Tuning a nanobody against the UPF0342 protein RBAM_010030

A small serine, flanked by two methionines, sits on a helix of our target, the UPF0342 protein RBAM_010030 from Bacillus velezensis. The surrounding site is mostly helical and rich in glutamine. All structures and binding outcomes here are computed predictions, not measurements.

Target sequence: MAVHFYDAAYDLEKALRNSDEYSRLRGLYDQVNADESAKRMFDNFRNVQLQLQQKQMSGEEITQEEVEQAQKTVALVQQHELISQLMEAEQRMSMLIGELNKIIMKPLEELYGSQQ

Starting nanobody: EVQLVESGGGLVQPGGSLRLSCAASGFYFFNTVDSWVRQAPGKGLEWIGRITGGGITSYNPSLQSLVTISRDNSKNTLYLQMNSLRAEDTATYYCARRNEIFEYRMYWGQGTTVTVSS

A model of the two together, with the target as the first chain:
Amino acid sequence: MAVHFYDAAYDLEKALRNSDEYSRLRGLYDQVNADESAKRMFDNFRNVQLQLQQKQMSGEEITQEEVEQAQKTVALVQQHELISQLMEAEQRMSMLIGELNKIIMKPLEELYGSQQ
Amino acid sequence: EVQLVESGGGLVQPGGSLRLSCAASGFYFFNTVDSWVRQAPGKGLEWIGRITGGGITSYNPSLQSLVTISRDNSKNTLYLQMNSLRAEDTATYYCARRNEIFEYRMYWGQGTTVTVSS
Repeated sequence: MAVHFYDAAYDLEKALRNSDEYSRLRGLYDQVNADESAKRMFDNFRNVQLQLQQKQMSGEEITQEEVEQAQKTVALVQQHELISQLMEAEQRMSMLIGELNKIIMKPLEELYGSQQ
Repeated sequence: EVQLVESGGGLVQPGGSLRLSCAASGFYFFNTVDSWVRQAPGKGLEWIGRITGGGITSYNPSLQSLVTISRDNSKNTLYLQMNSLRAEDTATYYCARRNEIFEYRMYWGQGTTVTVSS
């Protein structure tokens, strides 16, 4: 009785690992990390974004130069064919996770309804 | 693909109130943290506050009494309510959205200008 939910959760994990979305994400991730130039560009993009995120979460001021740098790194990685494909695969995975969460939350949504 | 569009800016008198909107489109309906920031003329960006998908807010302590951030997930829209506006609140206001799963995925809107003047 106590582990029924966890058994279902592990079945969901297996399904996710076997999904086309995960396979595509893993393959692109491996390709980016195997290409030294792509890896450096992707790592720089991530570092710039995470530093800005840390400032937002801590309430620190963010300069115009920092926003401009973040916008430039987004533009640069979106022009890179391999990295842009990886970012598309990440978006699809995020949408899949969102849909799974919606299914999991459905009983509570039905009980309380939408708030408006 | 992912787009944030601010609206609701304009001219308002001192002491007035204004509600800004940020309409989001694209794919990050869940697992996002949304923020408002502003930039006064000739100054850097100032963080106003943030809201999670679950509605948990955190504010810049210096602005907390003047602003309220809210989010309507059904409309994929972020709001900033500002009250008791002063001339120093004149700025361009931006919204931003961050993915909680892929945390480096952050997007910025184009900004909407608020001018507080008599």

Each design changes the incumbent, meaning the best binder so far.

Predicted affinity after Phe30Gly and Met106His stands above that of the starting nanobody, which has no reliable docked position. In CDR3, His106 lies against target Gln53 and hydrogen-bonds to Gln56, while Gly30 in CDR1 makes no lasting contact. A polar ring plausibly suits these glutamines, but either change could be responsible. Both are kept.

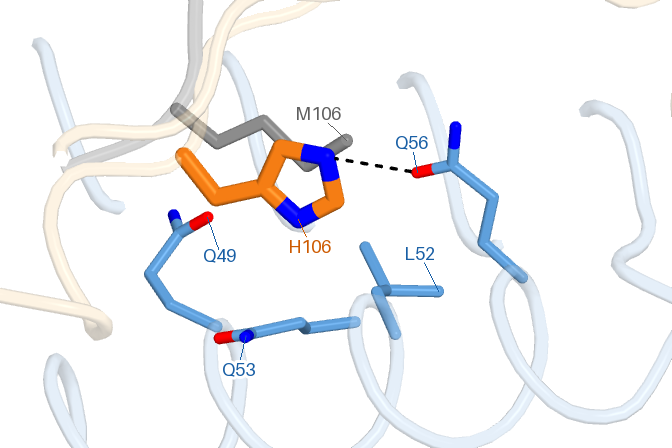
Met106His beside target Gln49, Leu52, Gln53 and Gln56, with the old side chain gray, the new one orange and target residues blue. Only one of the repeated predictions is pictured each time, with dashes for its possible hydrogen bonds; the text counts only contacts that most of the models share.

The Asn99Asp variant is predicted to bind more strongly than the incumbent. Both side chains hydrogen-bond from CDR3 to that serine, target Ser94, and a carboxylate may be the better acceptor for its hydroxyl. Binder Val2 also meets target Gln78. Asp99 stays.

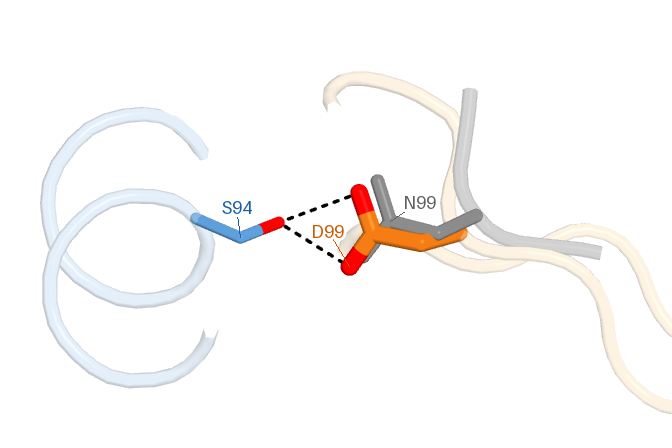
Asn99Asp beside target Ser94.

According to the prediction, Asp99Asn with His106Met makes the binder worse at holding the target. Asn99 still bonds to target Ser94, but Met106 only grazes target Gln49 and Gln56, where His106 made hydrogen bonds. The result agrees with the earlier gains, and both reversions are dropped.

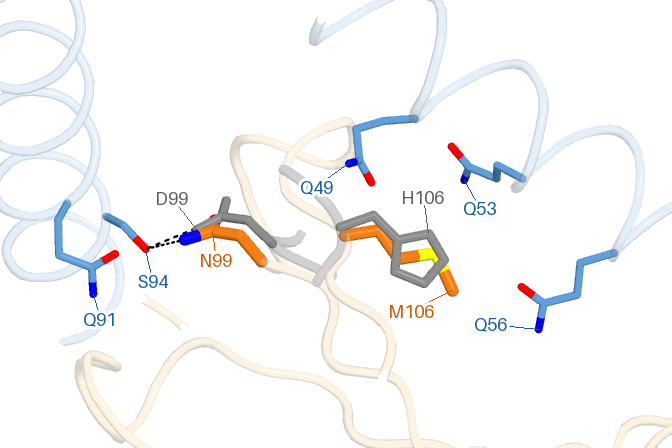
His106Met and Asp99Asn with target Gln49, Gln53, Gln56, Gln91 and Ser94.

With Phe29Ser and Ile101Val, the modelled binder appears to bind slightly more tightly. Position 29 has no steady contact before or after, and Val101 rests on target Ser94 and Ile97 as isoleucine did. Binder Val2 gains a backbone hydrogen bond to target Gln78, but contacts at the changed positions explain little. Both changes carry forward.

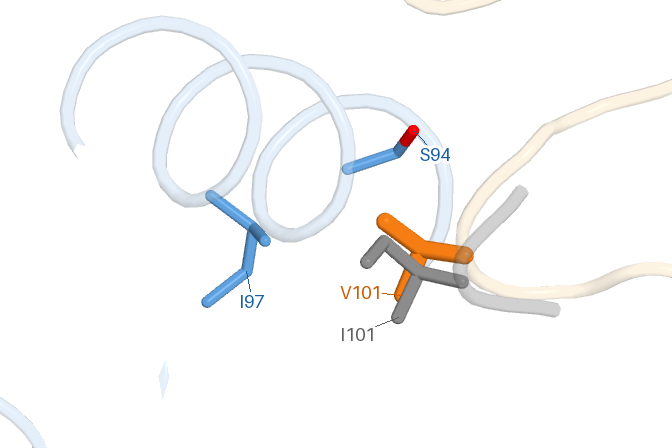
Ile101Val beside target Ser94 and Ile97.

For the Tyr28Gln and Glu103Pro variant, computed affinity declines. Gln28 settles against target Met95, which tyrosine only brushed, and position 103 stays at the fringe. Binder Asn31 loses its hydrogen bonds to target Ser94, which may outweigh new framework contacts. The incumbent stands.

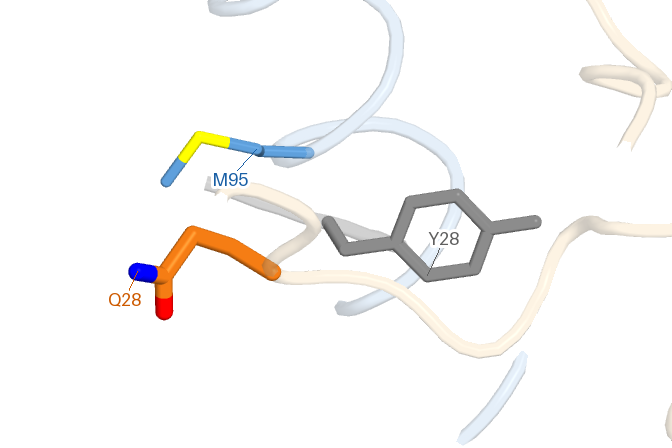
Tyr28Gln near target Met95, with the old binder laid onto the new pose.

With Glu103Pro and Arg105Met, predicted affinity rises slightly. Arg105 touched target Phe45 and Met87 and formed a salt bridge with Glu90, whereas Met105 lies along target Glu90 and Gln91. Its neighbor Tyr104 gains contact with target Glu90 and a backbone hydrogen bond to Gln49, perhaps making up for the lost bridge. Pro103, like the glutamate, hardly reaches target Gln53. Both are kept.

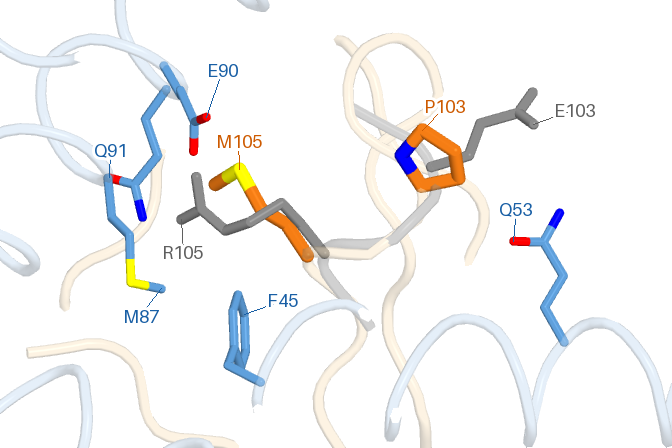
Arg105Met and Glu103Pro with target Phe45, Gln53, Met87, Glu90 and Gln91.

Modelled affinity after Val101Ile and His106Met stands about level with the incumbent's. Ile101 covers the same target residues as valine, so the extra carbon seems to matter little. Met106 retains the backbone hydrogen bond to target Gln49 and adds contact with Leu52. Neither change is adopted.

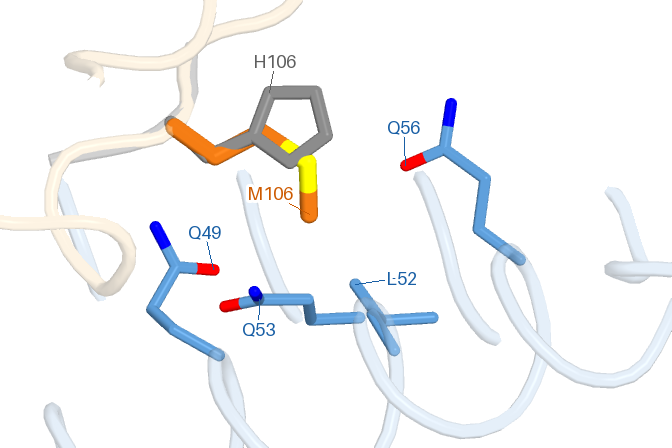
His106Met among target Gln49, Leu52, Gln53 and Gln56.

The Tyr28Gly and Asp99Leu variant is expected to bind far more weakly than the incumbent. Leu99 presses against target Glu90, Gln91 and Ser94, but its hydrocarbon side chain cannot replace aspartate's hydrogen bond to the serine. Position 28 remains marginal, though glycine could loosen CDR1 and share the blame. Both are discarded.

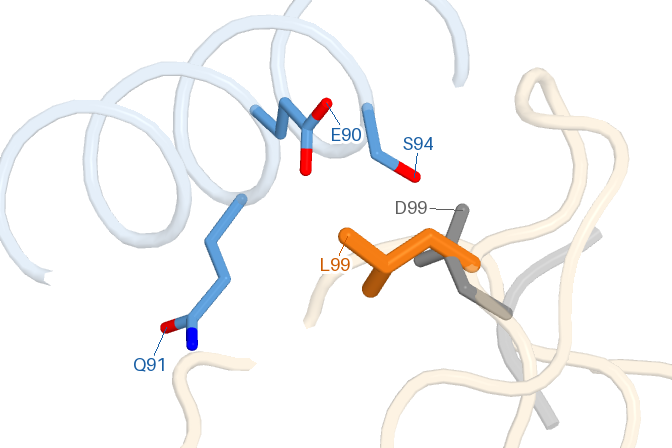
Asp99Leu beside target Glu90, Gln91 and Ser94.

According to the prediction, Asn31Tyr with Pro103Thr weakens the binder's hold. Asn31 hydrogen-bonded to both the side chain and backbone of target Ser94. Tyr31 bonds to that serine only through its own backbone and reaches out to target Ile97 and Asn101, while Thr103 skims the surface. The wider reach may not repay the altered bonding, and neither change stays.

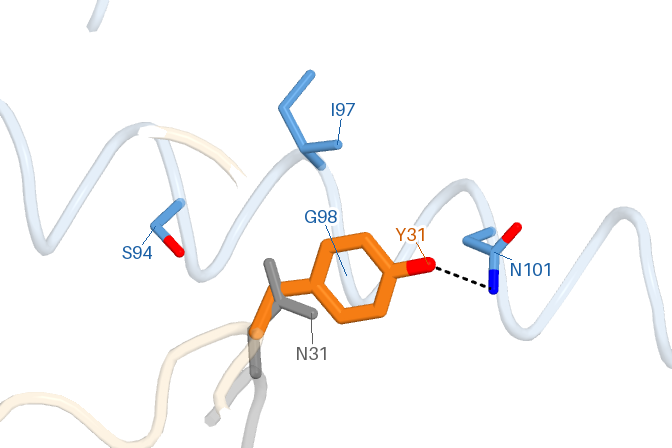
Asn31Tyr with target Ser94, Ile97, Gly98 and Asn101.

With Asp99Phe and Tyr104Lys, the modelled binder appears to bind far less tightly and can no longer be placed reliably. Asp99 bonded to target Ser94, and Tyr104 nestled among target Phe42, Phe45, Arg46, Gln49 and Leu50 while hydrogen-bonding to Glu90. Phenylalanine cannot supply the bond to serine, and lysine probably fills an aromatic niche poorly. The incumbent remains.

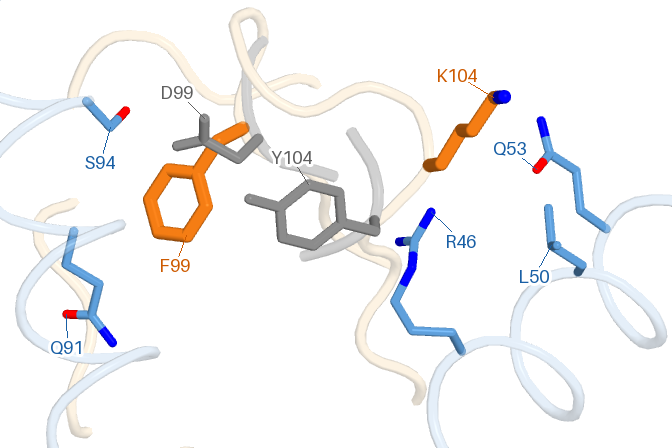
Tyr104Lys and Asp99Phe near target Arg46, Leu50, Gln53, Gln91 and Ser94, with the old binder laid onto the new pose.

For the His106Asp and Tyr107Asn variant, predicted affinity declines sharply. Asp106 touches target Gln53 but lacks the backbone bond to Gln49. Tyr107 leaned on target Val74, which the smaller, polar asparagine scarcely reaches. Either loss could matter, and both changes are dropped.

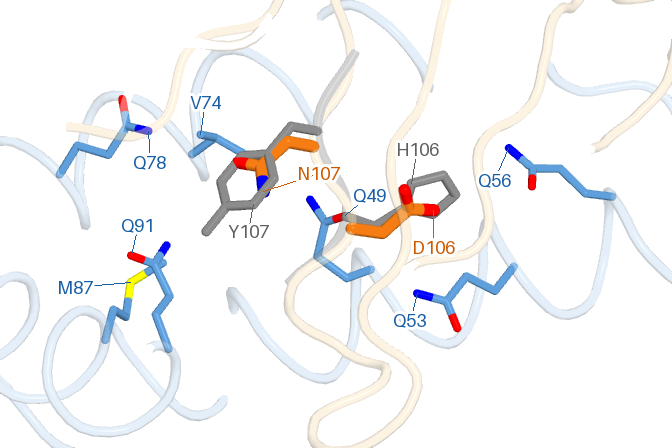
His106Asp and Tyr107Asn with target Gln49, Gln53, Gln56, Val74, Gln78, Met87 and Gln91.

With Asn31Tyr and Tyr104Leu, computed affinity falls a long way. Tyr31 keeps contact with target Gly98 but makes no bond to Ser94. Leu104 still meets target Arg46, Gln49 and Leu50, yet loses Phe42, Phe45 and Glu90. The earlier design with Asn31Tyr suffered less, which suggests that the ring and hydroxyl at 104 matter. Neither change is kept.

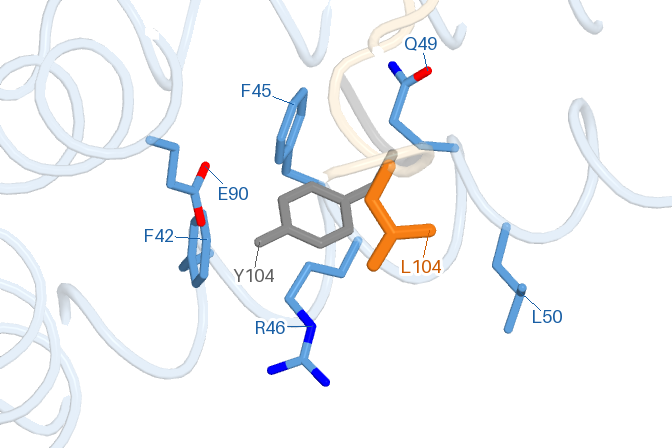
Tyr104Leu among target Phe42, Phe45, Arg46, Gln49, Leu50 and Glu90.

Predicted affinity after Asn31Val and Phe102Ser stands far below the incumbent's, and no dependable binding geometry emerges. Valine cannot reproduce asparagine's side-chain hydrogen bonding, and serine lacks the ring that Phe102 laid across target Glu90, Met93 and Ser94. Both may loosen the grip on the same helix, and both are set aside.

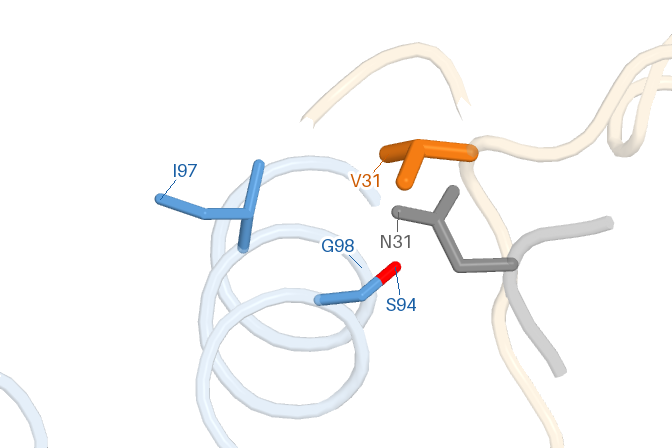
Asn31Val beside target Ser94, Ile97 and Gly98.

The Met105Arg and His106Met variant is expected to bind more weakly than the incumbent. Arg105 recovers its salt bridge to target Glu90, while Met106 rests on target Gln53 and loses the backbone bond to Gln49. Binder Val2 and Phe27 lose contacts too, so the bridge seems insufficient compensation. The incumbent is unchanged.

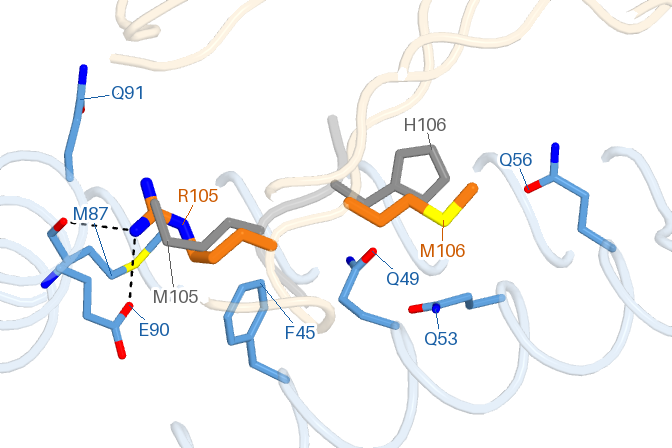
Met105Arg and His106Met with target Phe45, Gln49, Gln53, Gln56, Met87, Glu90 and Gln91.

According to the prediction, Pro103Leu makes the binder slightly worse at holding the target. Either residue merely brushes target Gln53, so the effect is probably indirect. Binder Tyr104 slips off target Leu50, and binder Asn31 loses its bond to the backbone of target Ser94. Proline may help shape CDR3, and it stays.

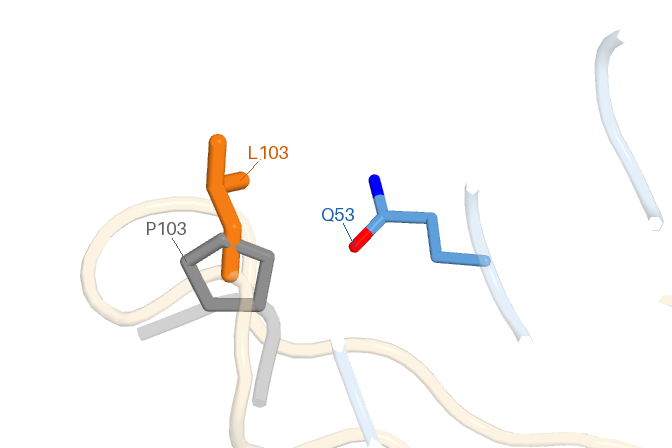
Pro103Leu beside target Gln53.

With Ile56Ser and His106Glu, the binder is predicted to bind more tightly. Glu106 keeps the backbone bond to target Gln49 and hydrogen-bonds to Gln56, which histidine no longer does in the incumbent. Its extra length over aspartate may put that amide within reach. In CDR2, Ser56 gives up a faint contact with target Gln116. The effects are not separated, and both changes carry forward.

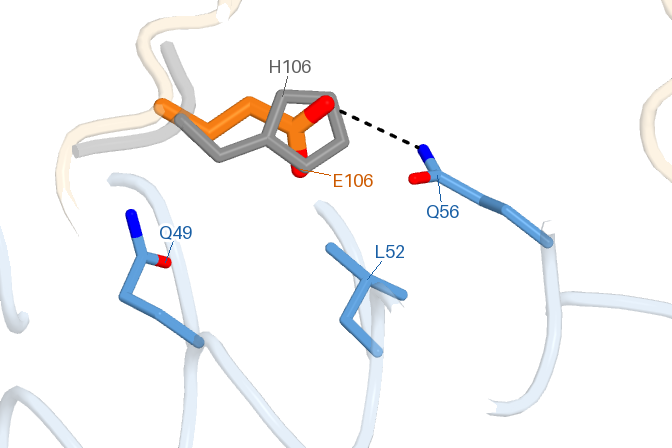
His106Glu with target Gln49, Leu52 and Gln56.

For the Gly30Tyr and Met105Pro variant, computed affinity declines steeply. Position 30 still has no stable partner. Pro105 trades target Glu90 and Gln91 for Phe45, Gln49 and Val74, while binder Tyr104 loses target Phe42 and Phe45. Proline's constrained backbone may pull that ring out of place. Both changes are rejected.

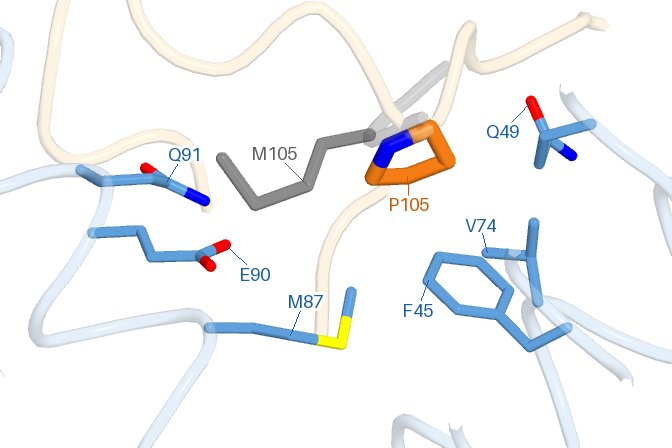
Met105Pro among target Phe45, Gln49, Val74, Met87, Glu90 and Gln91.

The best design overall is the one that added Ile56Ser and His106Glu. Relative to the start it carries Phe29Ser, Phe30Gly, Ile56Ser, Asn99Asp, Ile101Val, Glu103Pro, Arg105Met and Met106Glu. It is predicted to bind far better, through a confidently modelled interface.

Final sequence: EVQLVESGGGLVQPGGSLRLSCAASGFYSGNTVDSWVRQAPGKGLEWIGRITGGGSTSYNPSLQSLVTISRDNSKNTLYLQMNSLRAEDTATYYCARRDEVFPYMEYWGQGTTVTVSS

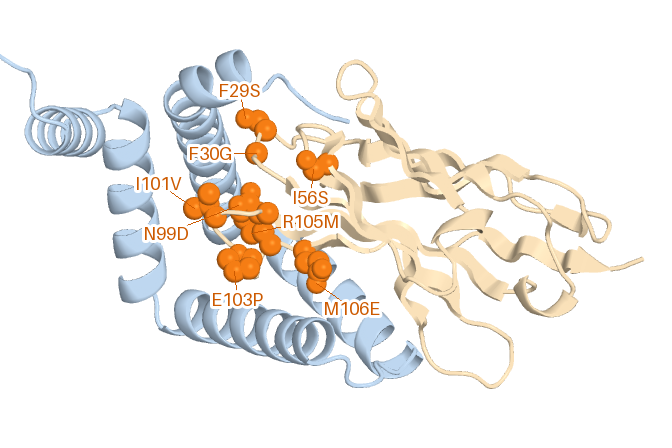
The final complex, with the target pale blue, the binder pale orange and side chains that differ from the start as orange spheres.

The predictions favor an interface carried by CDR3. That means Asp99 bonding to target Ser94, which is the one gain traced to a single change, alongside a branched hydrophobe at 101 and phenylalanine at 102. They also favor proline at 103, Tyr104 against target Phe42 and Phe45, flexible methionine at 105, a polar side chain at 106 long enough to reach target Gln56, and Tyr107 over target Val74. Binder Asn31 supports this from CDR1, although its only final contact is target Gly98, and framework Trp108, never varied, lies on target Leu52, Val67 and Gln71.

Most of the warnings come from paired changes, so they are less certain. The predictions disfavor hydrophobic side chains at 99, tyrosine or valine at 31, proline at 105, and removal of the aromatic rings at 102, 104 or 107.